# A helical minibinder on the surface of uracil-DNA glycosylase

The surface that the binder covers on uracil-DNA glycosylase, a DNA repair enzyme, is built from helices, strands and their connecting loops, and mixes nonpolar with charged side chains. The binder is a 64-residue miniprotein with three helices.

Target sequence: MCNACERCYLSIANRRIPGGGAGCTPTLRRTIMFVGDTPTITDYKTQTIFNGRSTKIVSQFINDYKLTAWTIKSTLIQCVCAEPTEHYAETCYPNFIATIRKYKPTIIVAVGQFVYQFLKEEKYKSMASVVNKPVRFNDAILIPIYSPAYIMRNKCYSEYVKSFNLISDIFAELCKEYRYYR

Starting binder sequence: SERRAWRRRSDRDNEEWQERFQAALEKFRELAKKLGDGEVSEEEVEEQREYLREALREFLRRIR

The predicted pose of the binder on its target:
């Protein structure tokens, strides 16, 4: 049970998945954090974020682009819930920040409209107007992408090809520059 | 809000960097497309990639 979630009903069911990475590599210089809204029941049962019916598509693209070793997966609301709300995300925000402080990602991928709007606190524009347009978010570059549910429902997997090409290109250039940062 | 407090940085410096990075990225993507069409050279694309890298170097220096 997280400290920020004592008033949060979701923590009572104890179905939380903290943010983290496969293999738990402590390399802080070259990490990409993918952020969803909530974990699925499957995510909880497997302790693997982005492992549900639609969200698995994100993990498939991460693997296909050879990004798995550099990837941190997290959600804004770290407990399974039926519908994300801004209130749950705000209450859980210290957990999200703790994940960022632990892994210090330089790229944060906001998966879906809810995540993007929550993190940027900006007036809503169409998701199409913001996807694949990197913006500064504190010590990271934030890249919004469509939710996997949207991609699957509309069969628009080419949008994820565009997104992951962009993510991969920026990550490759950041990795080259990390040699100087050391 | 907690989100705003955590994000607090010099607004002018953030806006200036973001504008340069987005412009460099958009121009790089445009030139890469034109390279595929045969309208520009590999050297022109690489020159634009270096502007993108410079923006990334500035970003990395500021997040220390």
């Amino acid at each position: 049970m997280c400290n920020a979630c004592e008033r949060c009903y979701l923590s009572i069911a104890n179905r939380r998945i903290p943010g983290g990475g496969a293999g738990c590599t402590p390399t802080l210089r070259r990490t990409i954090m993918f952020v969803g809204d909530t974990p699925t029941i499957t995510d909880y049962k497997t302790q693997t974020i982005f492992n549900g019916r639609s969200t698995k598509i994100v993990s498939q693209f991460i693997n296909d682009y050879k990004l798995t070793a550099w990837t941190i997966k997290s959600t804004l609301i770290q407990c399974v819930c039926a519908e994300p709300t801004e209130h749950y995300a705000e209450t859980c925000y210290p957990n999200f920040i703790a994940t960022i402080r632990k892994y210090k990602p330089t790229i944060i991928v906001a998966v879906g409209q809810f995540v993007y709007q929550f993190l940027k606190e900006e007036k809503y524009k169409s998701m199409a107007s913001v996807v694949n347009k990197p913006v500064r978010f504190n010590d990271a570059i934030l890249i919004p992408i469509y939710s996997p549910a949207y991609i699957m429902r509309n069969k628009c997997y080419s949008e994820y090809v565009k997104s992951f090409n962009l993510i991969s290109d920026i990550f490759a250039e950041l990795c080259k520059e990390y040699r100087y940062y050391r | 809000s907690e989100r705003r407090a955590w994000r607090r940085r010099s607004d002018r410096d953030n806006e200036e960097w973001q504008e340069r990075f987005q412009a460099a990225l958009e121009k790089f993507r445009e030139l890469a497309k034109k390279l595929g069409d045969g309208e520009v050279s590999e050297e022109e694309v690489e020159e634009q990639r270096e502007y993108l890298r410079e923006a990334l170097r500035e970003f990395l220096r500021r997040i220390r």

All structures and changes in binding described here are computed for predicted interfaces, and none is measured. Each variant is built on and compared with the reference, the best design up to that point, and its mutations are carried forward only if it does better. The first reference is the starting design, which cannot be placed reliably on the target.

## The binder's outer helices

Predicted engagement of the target wanes with R to G at position 53, in helix 3. Neither design has a dependable pose, so contacts cannot explain the difference. Glycine generally destabilizes helices, which may contribute.

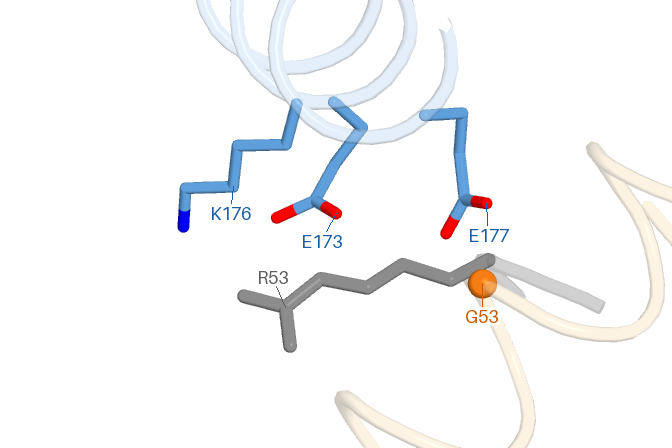
R to G at position 53 near target E173, K176 and E177, with the old side chain gray, the new one orange and target residues blue. In every panel, a dashed line is a polar contact in that particular model; the text goes by what most predictions agree on, which may be fewer bonds.

After W to F at position 6, in helix 1, computed binding improves, and this variant becomes the reference. The complex now has a well-defined arrangement. Binder F6 rests against target Y93, I97, I100, F137 and N138, and its backbone hydrogen-bonds to N138. This largely nonpolar patch plausibly accommodates a phenyl ring more easily than the bulkier indole.

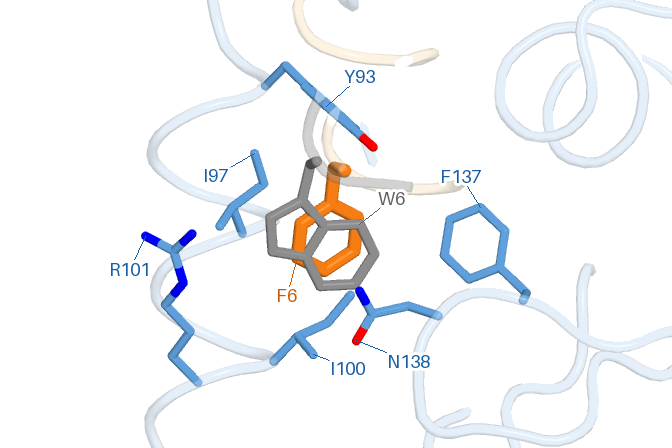
W to F at position 6, with target Y93, I97, I100, R101, F137 and N138.

## Helix 2 and the neighboring nonpolar surface

The variant with R to F at position 29, modelled with the target, is a much weaker binder. In the reference, binder R29 lies against target L166 from helix 2, whereas the variant has no reliable placement. Although a leucine might seem a good partner for phenylalanine, the site may need a flexible chain with a polar tip.

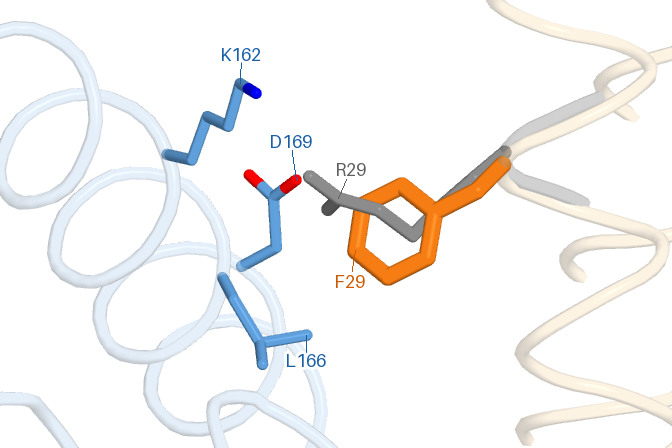
R to F at position 29, laid onto the earlier design's pose, with target K162, L166 and D169.

Engagement is predicted to decline with F to L at position 21, also in helix 2. The phenylalanine spans target P134 and I170, but leucine reaches only P134. Binder L25 picks up I170, and binder Q22 meets target K133. However, binder Q18 loses its hydrogen bond to the target's R136 backbone, and binder F59 leaves target D139 and L174. The smaller side chain seems to shift the packing well beyond its own site.

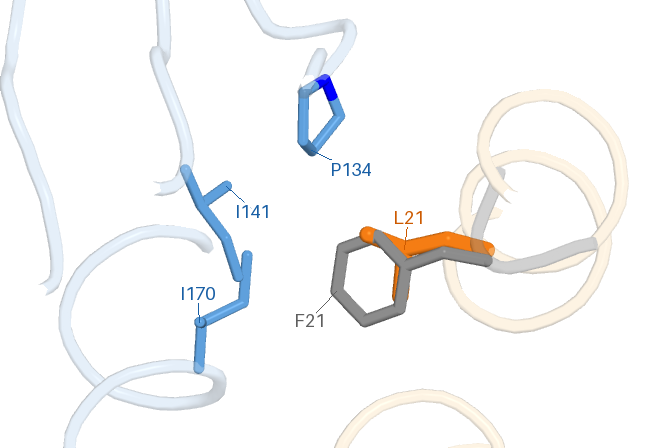
F to L at position 21, with target P134, I141 and I170.

Computed binding falls sharply after F to D at position 59, in helix 3. The reference ring nestles among target R136, D139, A140, I141 and L174, and without it the pose becomes uncertain. Aspartate offers little nonpolar surface and would probably bury a negative charge close to the target's D139.

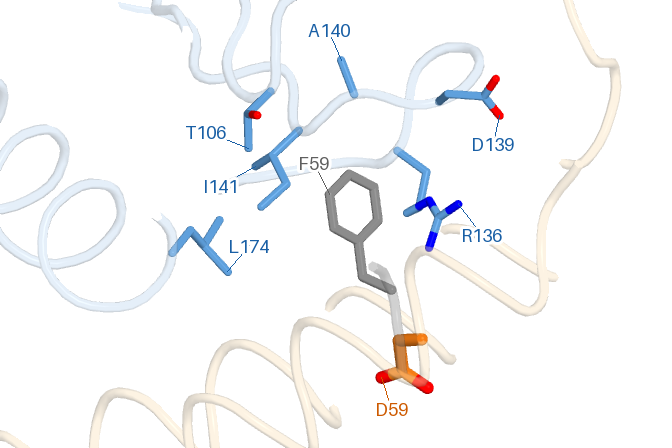
F to D at position 59, with target T106, R136, D139, A140, I141 and L174.

## The charged edges of the interface

The variant with R to N at position 3 is modelled as a weaker binder. From helix 1, the arginine forms salt bridges with target E86 and E90, lies along Y93, F118 and E121, and hydrogen-bonds to the F118 backbone. Asparagine keeps the Y93 contact and bonds to the E90 backbone. Binder R7 moves from target K120 toward E90, Y93 and E121, apparently without making up for the lost reach and charge.

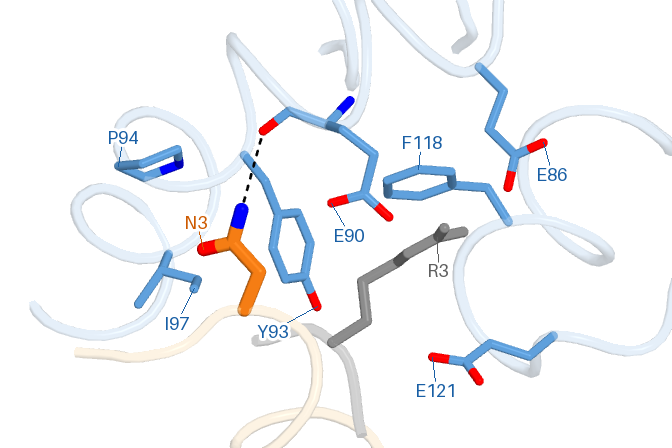
R to N at position 3, with target E86, E90, Y93, P94, I97, F118 and E121.

Predicted engagement drops steeply with R to H at position 57, in helix 3. The arginine packs against target E177 and forms a salt bridge with it, while the variant cannot be positioned with confidence. Histidine, shorter and mostly uncharged, is unlikely to sustain that pairing.

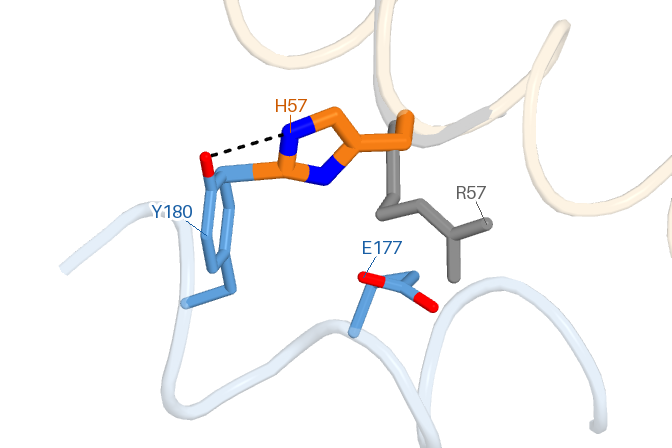
R to H at position 57, with target E177 and Y180.

After E to K at position 2, R to Q at position 3 and N to E at position 14, computed binding is greatly reduced. In the reference, binder E2 touches target Y93, binder R3 pairs with target E86 and E90, and binder N14 hydrogen-bonds to target R136 from helix 2. No dependable pose remains. Losing the charge at position 3 is a plausible cause, but the mutations cannot be separated.

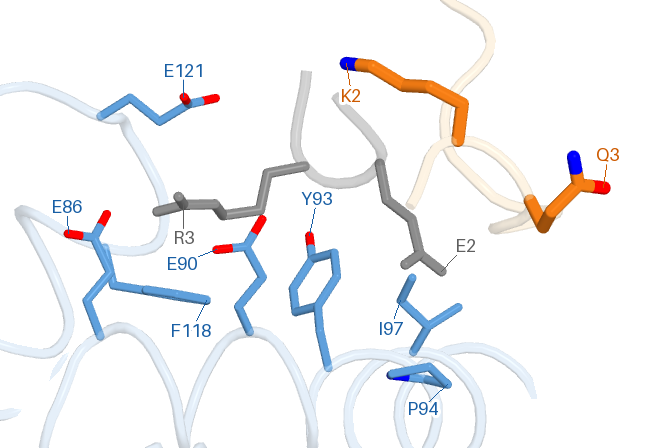
R to Q at position 3 and E to K at position 2, laid onto the earlier design's pose, with target residues including E86, E90 and Y93.

The variant with R to M at position 53 is expected to bind far more weakly. Binder R53 forms a salt bridge with target E173, despite the like charge of target K176 nearby. Methionine retains much of the length but none of the charge, and the placement becomes unreliable. Together with the glycine result, this suggests that the charged tip matters.

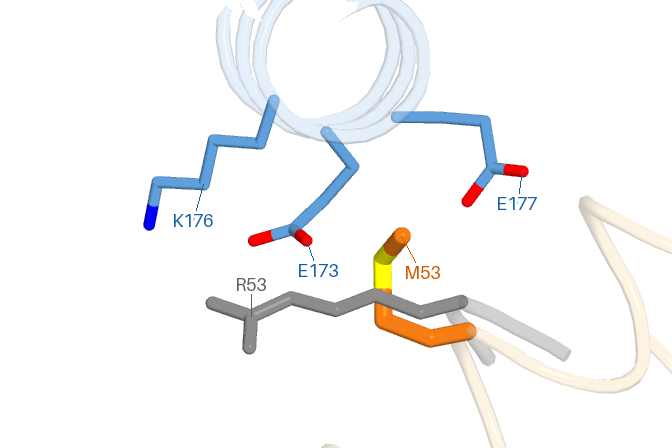
R to M at position 53, with target E173, K176 and E177.

## Packing along helices 1 and 3

Modelled engagement weakens greatly with F to M at position 59. The ring's contacts around target A140, I141 and L174 give way to an undefined pose. Since both methionine and aspartate fare poorly, the site appears to need the breadth and rigidity of a ring as well as nonpolar character.

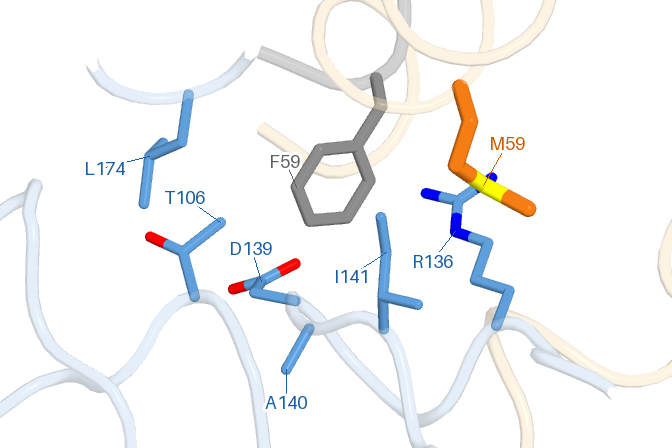
F to M at position 59, with target T106, R136, D139, A140, I141 and L174.

Predicted binding is much reduced after F to P at position 6, and the binder no longer settles convincingly on the target. Proline removes the ring that covers target I97, I100 and F137. It may also distort helix 1 where the backbone bonds to target N138.

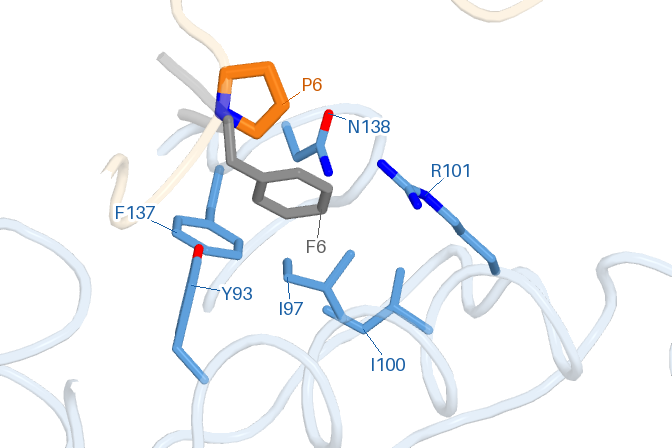
F to P at position 6, with target Y93, I97, I100, R101, F137 and N138.

The variant with L to Y at position 56 is, in the model, a far weaker binder. The leucine sits in helix 3 against target E173 and L174, and the variant has no trustworthy pose. Tyrosine is probably too large for this space, and its hydroxyl may be hard to accommodate.

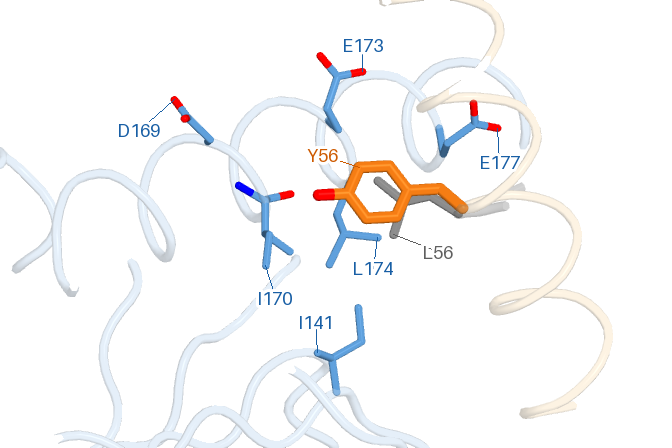
L to Y at position 56, with target I141, D169, I170, E173, L174 and E177.

Predicted engagement intensifies with Y to V at position 51, and this variant becomes the reference. Neither side chain at this helix 3 position touches the target consistently, so contacts do not explain the gain. An indirect effect on the binder's own packing is possible.

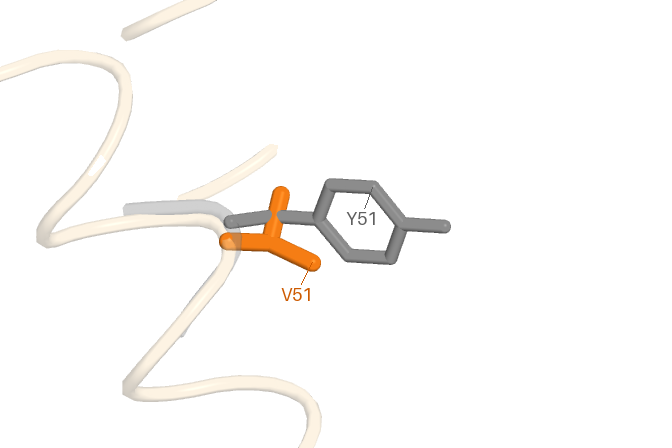
Y to V at position 51, with no target residue close enough to be drawn.

## Helices 2 and 3 along the target's acidic stretch

After R to K at position 29, R to Q at position 53 and L to I at position 56, computed binding deteriorates severely. In this reference, binder R29 also pairs with target D169, binder R53 bridges target E173 and E177, and binder L56 still meets target L174. The mutations shorten one basic side chain, neutralize another and add branching near the backbone. Any of them could account for the uncertain pose that results.

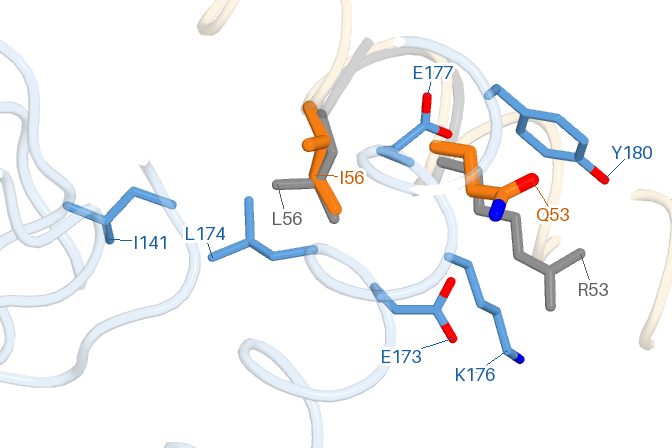
R to Q at position 53 and L to I at position 56, with target I141, E173, L174, K176, E177 and Y180.

## The N-terminal region and its partners across the interface

The variant with R to D at position 7, R to F at position 29 and R to K at position 53 is modelled as a much weaker binder, with no reliable placement. In the reference, binder R7 pairs with target E121 and bonds to the L119 backbone, but lies close to the positive K120. The other mutated arginines pair with target D169, E173 and E177. Phenylalanine at position 29 is very unfavorable alone and may suffice here, so little can be inferred about its companions.

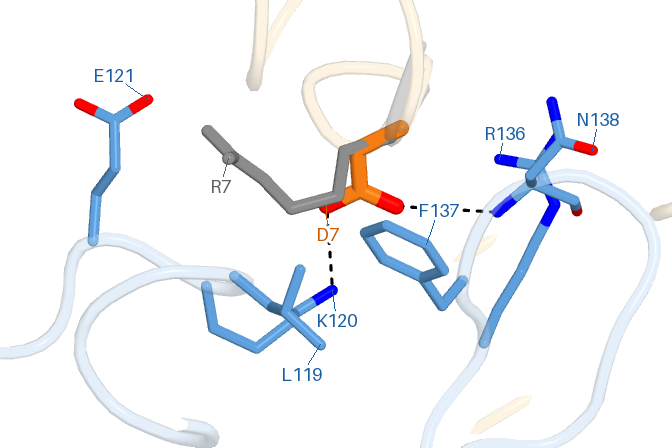
R to D at position 7, with target L119, K120, E121, R136, F137 and N138.

Computed engagement strengthens with E to P at position 2, R to D at position 7 and E to L at position 15, and all three enter the reference. Binder D7 replaces the like-charge approach to target K120 with a salt bridge, while keeping the F137 contact and the backbone bond to N138. Binder S1 and R3 form new bonds to target E121, and binder R9 to the target's L119 backbone, although binder R29 loses its pairing with target D169. Binder P2 only grazes target Y93, and position 15 makes no lasting contact before or after. Better charge matching is an attractive explanation, but no variant isolates it.

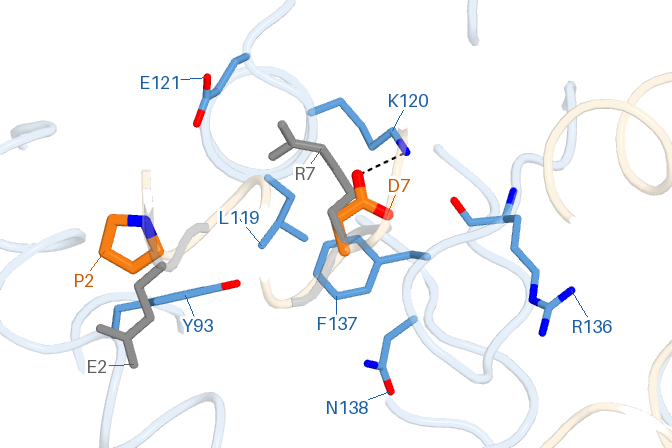
R to D at position 7 and E to P at position 2, with target residues including Y93, K120, E121 and N138.

Predicted binding declines steeply after F to A at position 6. Alanine has no persistent contact where the ring meets target I97, I100, F137 and N138. Binder D7 also loses its packing on target K120 and F137 and its backbone bond to N138. Because alanine suits helices, the result points to the ring itself as the anchor for this segment.

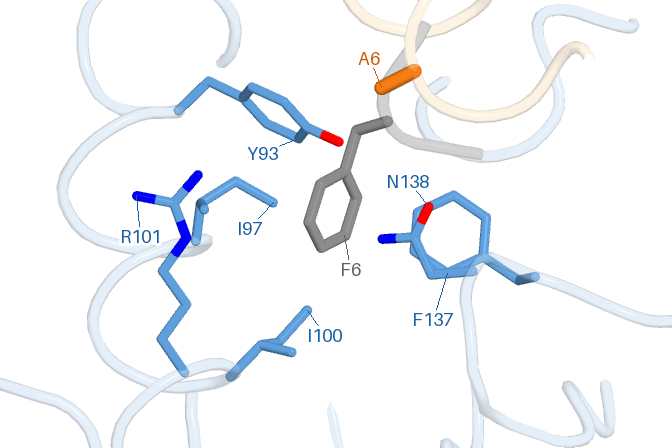
F to A at position 6, with target Y93, I97, I100, R101, F137 and N138.

The variant with S to P at position 10, R to K at position 49 and L to W at position 60 is expected to bind much more weakly. In helix 3, lysine still touches target E173 but lacks the arginine's salt bridge. Tryptophan abandons the leucine's place against target L174, E177 and Y178 for T106, D139 and Y181. Loop position 10 stays clear of the target, yet neighboring binder R9 loses its hold on target L119 and K120. New packing by binder F6, L25 and F28 seemingly fails to compensate, and the loss cannot be assigned to one mutation.

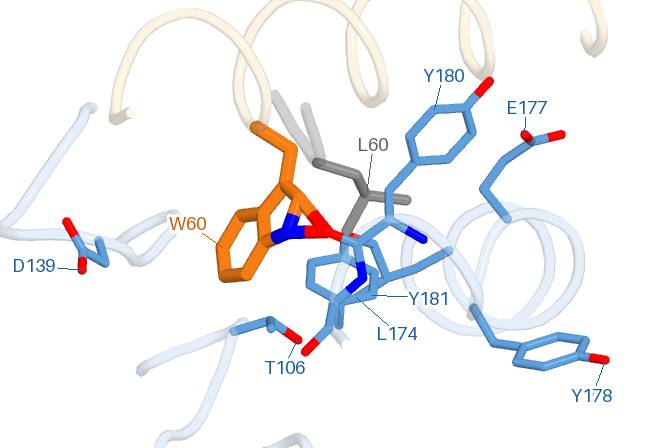
L to W at position 60, with target T106, D139, L174, E177, Y178, Y180 and Y181.

## What the target asks of a binder

The best design combines P2, F6, D7, L15 and V51. It has a well-defined modelled interface and is predicted to bind far better than the starting design.

Final binder sequence: SPRRAFDRRSDRDNLEWQERFQAALEKFRELAKKLGDGEVSEEEVEEQREVLREALREFLRRIR

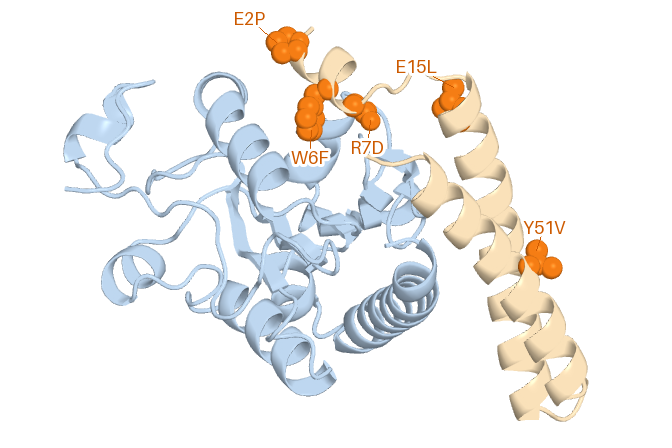
The final complex, with the target pale blue, the binder pale orange and side chains that differ from the start as orange spheres.

The predictions favor phenylalanine at three binder positions: 6 against target I97, I100 and F137, 21 across target P134 and I170, and 59 among target A140, I141 and L174. Beside these rings, they favor leucine over tyrosine at position 56 and, less certainly, leucine at position 60.

Around this nonpolar core, the predictions favor long, positively charged side chains. Binder R3 serves target E86, E90 and E121, binder R53 and R57 serve target E173 and E177, and binder R29 lies along target L166. Binder R49 beside target E173 and binder D7 beside target K120 also appear well matched, although their support comes only from combined mutations.

The changes to avoid, on this computed evidence, are replacing the phenylalanines with smaller side chains, adding bulk at position 6 or 56, placing phenylalanine at position 29, and removing the arginines that face the target's glutamates.